Student: The target is an Apea-like HEPN domain-containing protein from Nonomuraea jiangxiensis.

Target sequence: MLLTFSELGGIDAVARWLDASLKFQRSLSSLMSVRNTDRIYVENRFLNVTYAAEAFHRLTEGGSYIAPDEYDAVLQAYAAITPTEHRDWFIDKLSYGNEPPLSKRMRKLAARSRPATRNLIGDAGRWAQTISQTRNELTHLAGDSRTFNNGDLYYLSESVYSVMRVCMLLESGVPESALAAKSDCNALNWHKERIRQAIDNIRAQFK

Starting minibinder: SRERRERRRRLLRNVLDLVLLVSDDVVDDPPFAAYPLSDEQLEEYFAGYTPEQRAEIARDAARLRRRVEEAIERILDAQDR

A model of the two together, with the target as the first chain:
Amino acid sequence: MLLTFSELGGIDAVARWLDASLKFQRSLSSLMSVRNTDRIYVENRFLNVTYAAEAFHRLTEGGSYIAPDEYDAVLQAYAAITPTEHRDWFIDKLSYGNEPPLSKRMRKLAARSRPATRNLIGDAGRWAQTISQTRNELTHLAGDSRTFNNGDLYYLSESVYSVMRVCMLLESGVPESALAAKSDCNALNWHKERIRQAIDNIRAQFK
Amino acid sequence: SRERRERRRRLLRNVLDLVLLVSDDVVDDPPFAAYPLSDEQLEEYFAGYTPEQRAEIARDAARLRRRVEEAIERILDAQDR
Repeated sequence: MLLTFSELGGIDAVARWLDASLKFQRSLSSLMSVRNTDRIYVENRFLNVTYAAEAFHRLTEGGSYIAPDEYDAVLQAYAAITPTEHRDWFIDKLSYGNEPPLSKRMRKLAARSRPATRNLIGDAGRWAQTISQTRNELTHLAGDSRTFNNGDLYYLSESVYSVMRVCMLLESGVPESALAAKSDCNALNWHKERIRQAIDNIRAQFK
Repeated sequence: SRERRERRRRLLRNVLDLVLLVSDDVVDDPPFAAYPLSDEQLEEYFAGYTPEQRAEIARDAARLRRRVEEAIERILDAQDR
């Protein structure tokens, strides 16, 4: 049990959750698919929780790779040296390219959840990088998916689920202090050692 | 309408999702839905409670369920405006 009904904030917290969850419904549905589906390959479990995290961050924080005016300046500079017959194509291909990379989105979610998850995932940068690289390998188009140990991928997926459960509760208005008080609780840390080991094992595969 | 019924079902599912998000161990036991316990499990659960305590628990559960349903109806009414 992460939060009792009283710690959650009672019925008023449920009402706030109902309003907030509509804003990130697509993310919530993807996240909860890994709890409601009896037979899911671990690769799909990982992709679903990672999609939920990316969608949640896009829906609640938005953001861009770099400042929009800086991106426009870079785009125009390269457009100016692009052959005239290709310039419209070049601008069209890159005009929507100012999205933050997945690793940056994951670092922001880790930071948001940190009062509760500071003991769970270890270094946020290593965690975020591991997730981004794993997603890239599982979606690599040039060949078969790289084989990951099923347990490692499962616990990496569980780490994303845990960060996301905290972020969604915070977004719904659960006080940060209520979740921070749970940073050492068994409900968040039950899998801590296996999560840390999974991160180390997966990162070793990329070396 | 069919649309309103579908929106109500989504909101009820979102309540169940909240229960799962606050629970780390109990995926199939949401606080607002009837949990299909056997008669033996129910007797074991209530073995330490008096009839008065059992009635209080049931009344509290019914009150909570009613307040959740009211919150859902308020949201649906607001969406229909």

Tutor: Nothing here comes from an assay; every structure and every effect on binding is a model's prediction.

Student: Is predicted binding tighter or looser after N14L/D17V?

Tutor: Much looser. In the binder's first helix, N14 hydrogen bonds to target S21 and Q25. Leucine cannot make those side-chain bonds, though the backbone bond to target W17 survives. V17 rests against target L28 and M32 as the aspartate does, while binder L21 loses touch with target M32 and Y161. Either substitution could be responsible, and the starting design remains the parent sequence.

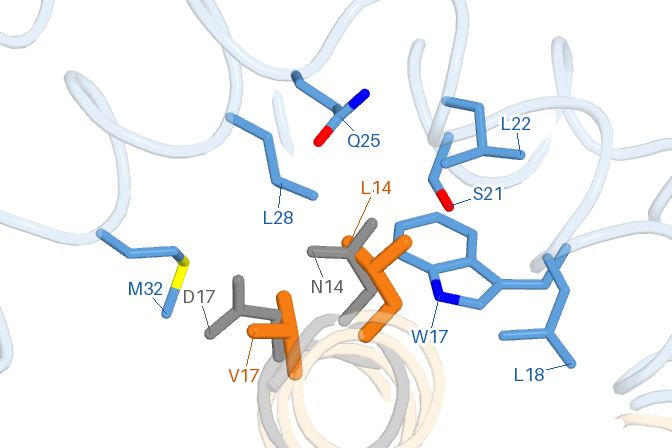
N14L/D17V near target W17, S21, Q25, L28 and M32, with old side chains gray, new ones orange and target residues blue. Dashes in these pictures mark polar contacts in a single prediction; only those that persist from model to model count as bonds in the text.

Student: In the computational model, does L11Q/L21E tighten or loosen the complex?

Tutor: It loosens it greatly, and the binder sits differently. Position 11 trades target L18 and L22 for a hydrogen bond to Q25. Position 21 gives up target W17, M32 and Y161 and forms salt bridges with R35 and R165. These polar contacts probably fail to replace the leucines' hydrophobic packing, so both leucines stay.

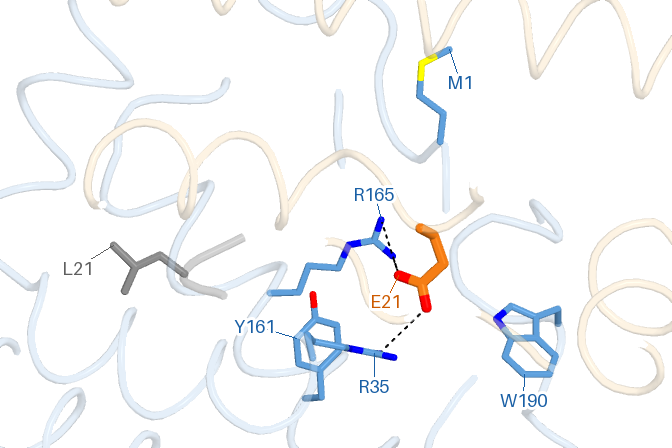
L21E near target R35, Y161 and R165, with the old binder overlaid on the variant's pose.

Student: Does the D25F variant lose affinity for the target?

Tutor: No, predicted affinity is about the same. The binder's loop residue D25 only grazes target M1, and phenylalanine finds no lasting partner, although the pose shifts. The substitution is not kept.

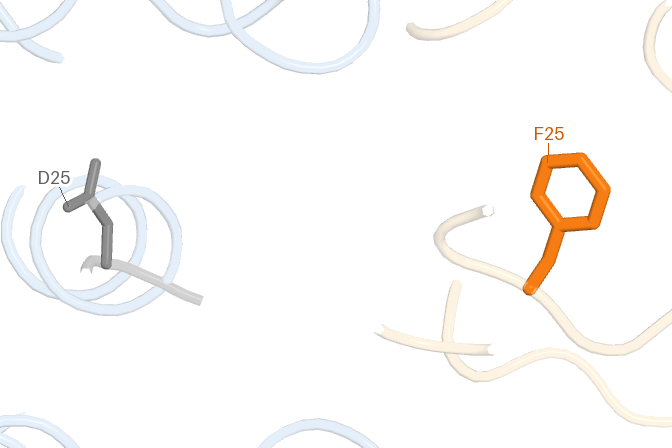
D25F, with the old binder overlaid on the variant's pose and no target residue close enough to draw.

Student: Is N14F/E40R an upgrade?

Tutor: No, more of a predicted sidegrade, so the parent sequence stands. F14 loses the hydrogen bonds to target S21 and Q25 but spreads across L18, S21, L22, Q25 and L28, which suggests that broad packing can stand in for those bonds. Position 40, in the binder's third helix, has no steady contact with either charge.

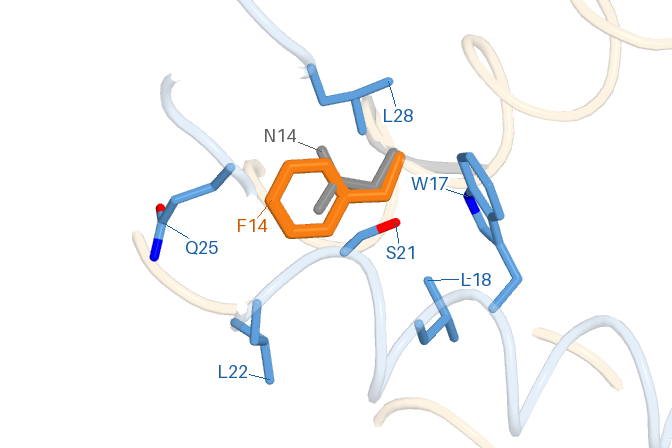
N14F among target W17, L18, S21, L22, Q25 and L28.

Student: Tighter or looser binding after L21V/D24Y?

Tutor: Far looser in the prediction, and the pair is dropped. The model cannot place this variant reliably, so its contacts are unknown. Binder L21 normally reaches target W17, M32, Y161 and R165, whereas loop residue D24 only brushes that arginine. Valine may be too short for the pocket, but the bulky tyrosine could also interfere.

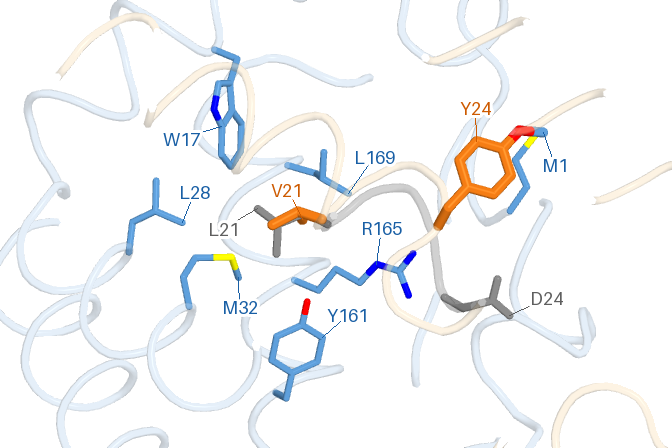
L21V/D24Y with target M1, W17, M32, Y161 and R165.

Student: Does L20E tighten or loosen the modelled complex?

Tutor: It tightens it, and this variant becomes the parent sequence. In the first helix, L20 lies against target M32. Glutamate keeps that contact and adds packing and a salt bridge with target R35, so complementary charge is a likely reason. The binder's loop also engages: D24 pairs with target R165, D28 meets target M1, and D29 hydrogen bonds to the backbone of target F5.

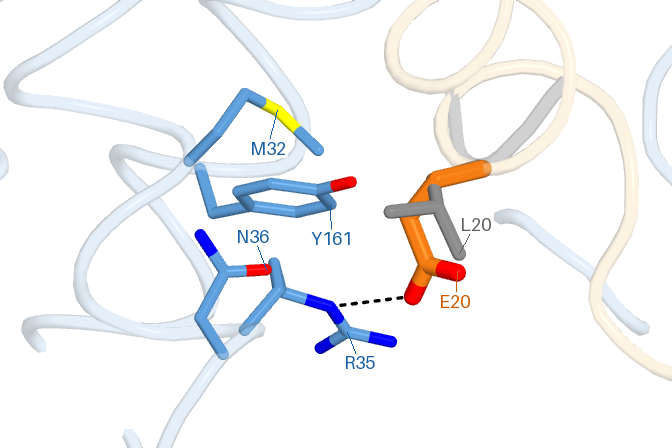
L20E beside target M32, R35, N36 and Y161.

Student: Does the L18E/D28V/D29R variant lose affinity?

Tutor: Yes, much of the predicted affinity is lost, and no trustworthy pose emerges. In the parent sequence, which stays, binder L18 nestles against target L8, V14 and W17, where burying a charge would probably be costly. The step also replaces two loop aspartates that touch target M1, T4 and F5, so the blame cannot be assigned.

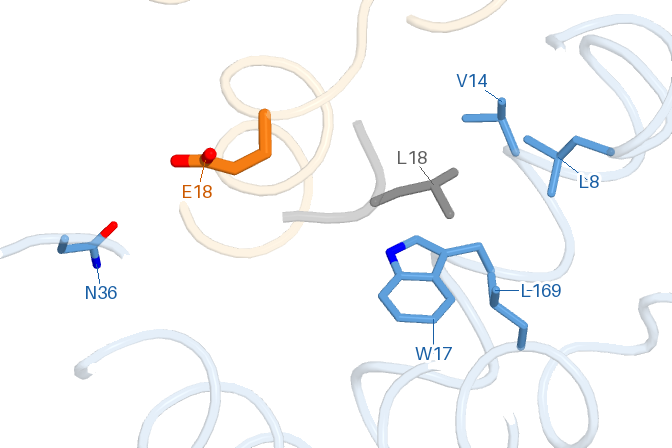
L18E near target L8, V14, W17 and L169, with the variant overlaid on the earlier pose.

Student: Is P31V/Y45F/Q79L an upgrade?

Tutor: No, a predicted downgrade, and it is set aside. The binder shifts, so that V31 in the second helix skims target D38, I40, R45 and Y154, and F45 in the third meets target H191. Neither position has a steady partner beforehand. In the fourth helix, position 79 loses its faint touch on target L22. Binder D24 and D28 also let go of target M1, which may outweigh the new contacts.

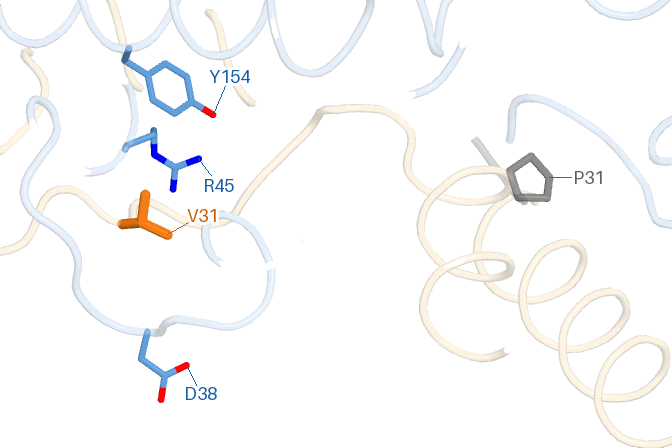
P31V near target D38, R45 and Y154, with the old binder overlaid on the variant's pose.

Student: Is binding expected to be tighter or looser after L16F/P31V?

Tutor: Tighter, and both join the parent sequence. This time V31 settles against target F5, a hydrophobic contact that the proline lacks. Binder R63 and L64 also reach target I11, and binder S23 gains a backbone hydrogen bond with target R165. Position 16, in the first helix, has no stable contact before or after. Valine offers the more visible explanation, but this step does not isolate it.

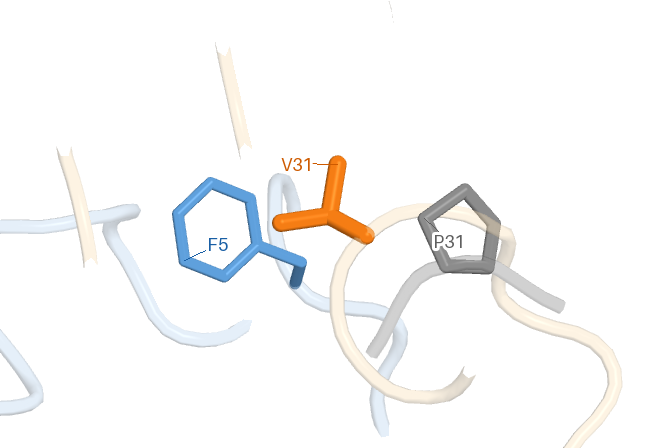
P31V beside target F5.

Student: In the model, does L18F/L64F/R67Q tighten or loosen the complex?

Tutor: It loosens it sharply, so none is kept. F18 retains target L8, V14 and W17 and adds A13 and L169. In the fourth helix, F64 leaves target I11 and V14 for M1, T4 and L8, while Q67 moves from target I11 to F5. The larger rings may push the binder out of register, since its R10 and L11 lose target Q25 and L22, respectively.

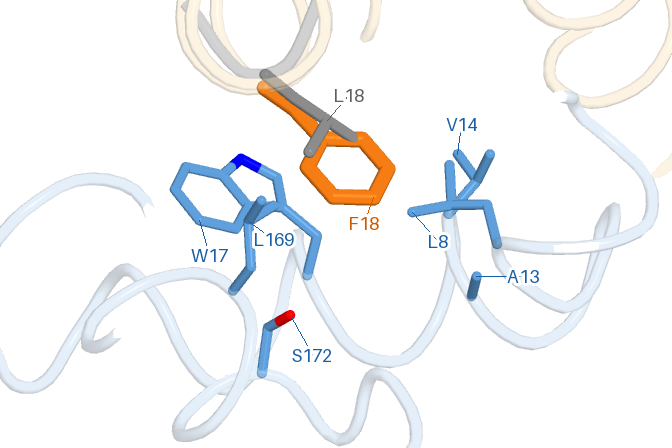
L18F among target L8, A13, V14, W17 and L169.

Student: Does Q79L on its own cost affinity?

Tutor: Yes, the predicted loss is large, and glutamine stays. Binder Q79 only brushes target L22 and leucine holds nothing, so local contacts do not explain it. The pose shifts, breaking the salt bridges from binder E20 to target R35 and from binder D24 to target R165. D24 turns to target R35 and Y161 instead.

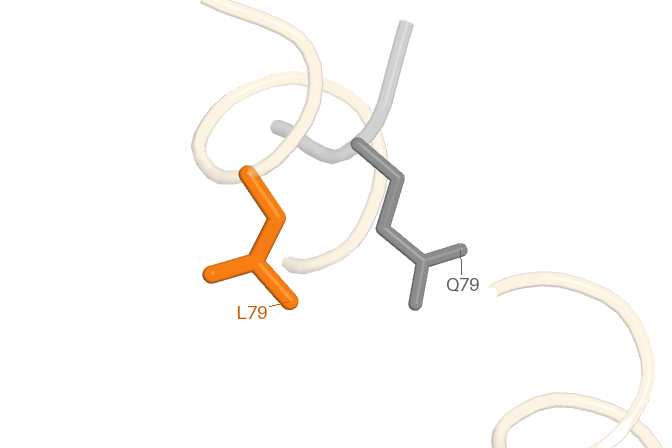
Q79L, with the old binder overlaid on the variant's pose and no target residue within drawing range.

Student: Is V27P/P30D/P36Y an upgrade?

Tutor: Yes, a predicted upgrade, and all three enter the parent sequence. Loop position 27 goes from no steady contact to grazing target M1, while positions 30 and 36 in the second helix remain without partners. Elsewhere, binder F32 gains target T4 and binder I72 gains target L18, though E20 stops packing against target R35. The benefit may be indirect, perhaps through the shape of the loop and helix.

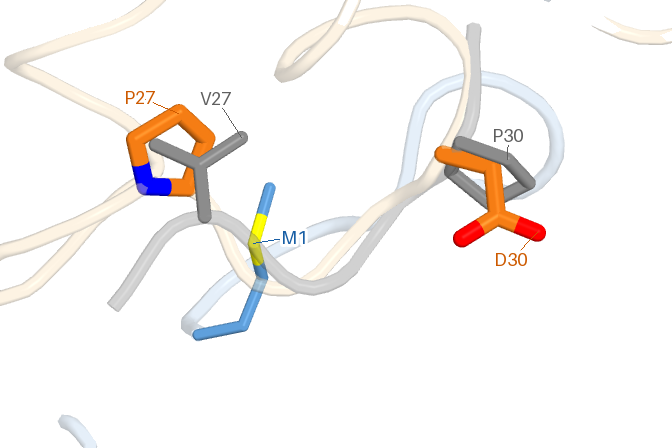
V27P/P30D near target M1.

Student: Tighter or looser after D28Y/F32H/L64V?

Tutor: Much looser by prediction, so the parent sequence holds. Binder F32, in the second helix, covers target M1, T4, F5 and L8, and histidine keeps none of that. Shortening L64 reduces its hold on target F5, I11 and V14 to a light touch on I11. Y28 extends from target M1 to T4 and F5, apparently too little to offset the lost hydrophobic packing.

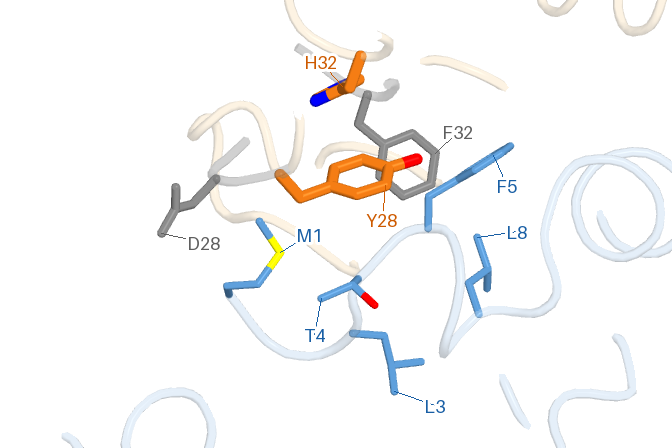
D28Y/F32H with target M1, L3, T4, F5 and L8.

Student: Does N14Y/V15G tighten or loosen the computed complex?

Tutor: Neither; modelled binding is about the same, and the pair is not carried forward. Y14 keeps hydrogen bonds to target W17 and Q25, loses the one to S21, and lies against Q25. Next to it, glycine gives up most of valine's packing on target V14 and L18. Both substitutions may be tolerated, or their effects may cancel.

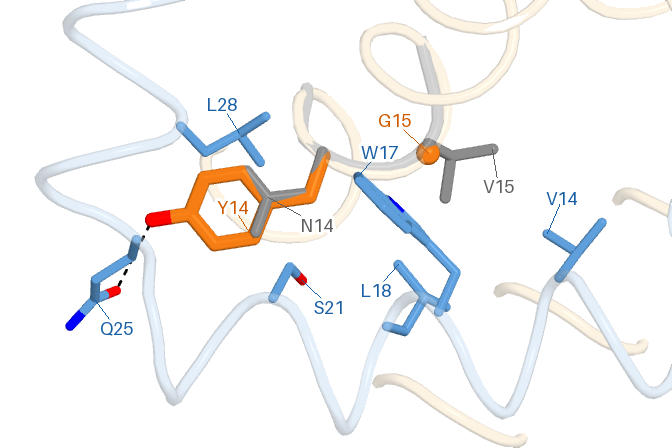
N14Y/V15G near target V14, W17, L18, S21, Q25 and L28.

Student: Does the F32L/R67F variant lose affinity?

Tutor: Yes, predicted affinity falls steeply, and neither is kept. Leucine, like histidine, fails to hold target M1, T4, F5 and L8, suggesting that position 32 needs phenylalanine's size and shape. F67 still touches target I11 but cannot form arginine's salt bridge with target D12. Binder D29 also releases target T4 and F5. Either substitution could drive the loss.

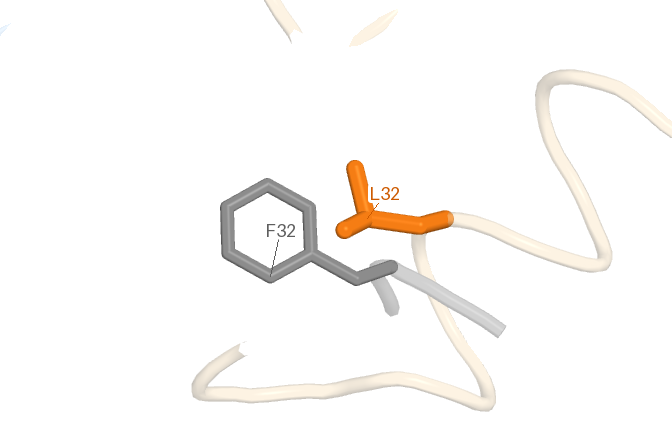
F32L, with the old binder overlaid on the variant's pose and no target residue near enough to show.

Student: Which design is best overall?

Tutor: The one carrying L16F/L20E/V27P/P30D/P31V/P36Y. It is predicted to bind far better than the start, with a confidently modelled interface.

Final sequence: SRERRERRRRLLRNVFDLVELVSDDVPDDDVFAAYYLSDEQLEEYFAGYTPEQRAEIARDAARLRRRVEEAIERILDAQDR

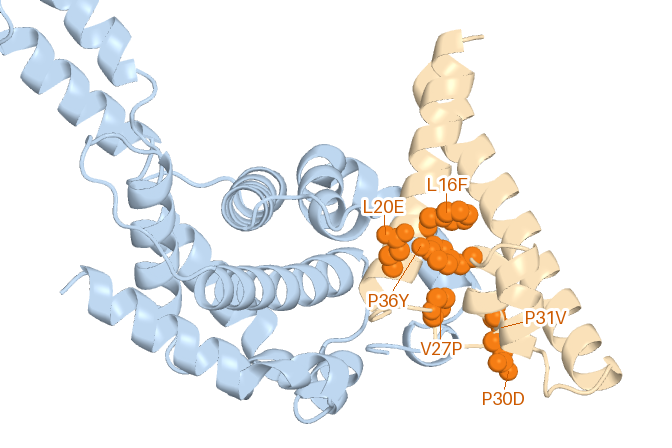
The final complex, with the target pale blue, the binder pale orange and side chains that differ from the start as orange spheres.

Student: What does this target want from a binder?

Tutor: The predictions favor a hydrophobic face on the first helix: L11 against target L18 and L22, binder L18 against target L8, V14 and W17, and L21 between target W17, M32, Y161 and R165. Binder position 14 appears to accept asparagine or an aromatic ring. Glutamate is favored at position 20, near target R35, although its salt bridge is not a steady feature of the final model.

The target's N-terminal stretch is best served by the binder's loop aspartates at 24, 28 and 29, followed by nonpolar V31 and F32. In the fourth helix, L64 covers target F5, I11 and V14, while R67 offers packing to target I11 and charge to target D12.

The predictions argue against putting charge at binder positions 18 or 21, shrinking L21, F32 or L64, or enlarging L18 and L64 together, though each of these warnings comes from combined substitutions. They also favor keeping glutamine over leucine at position 79, even though it hardly meets the target.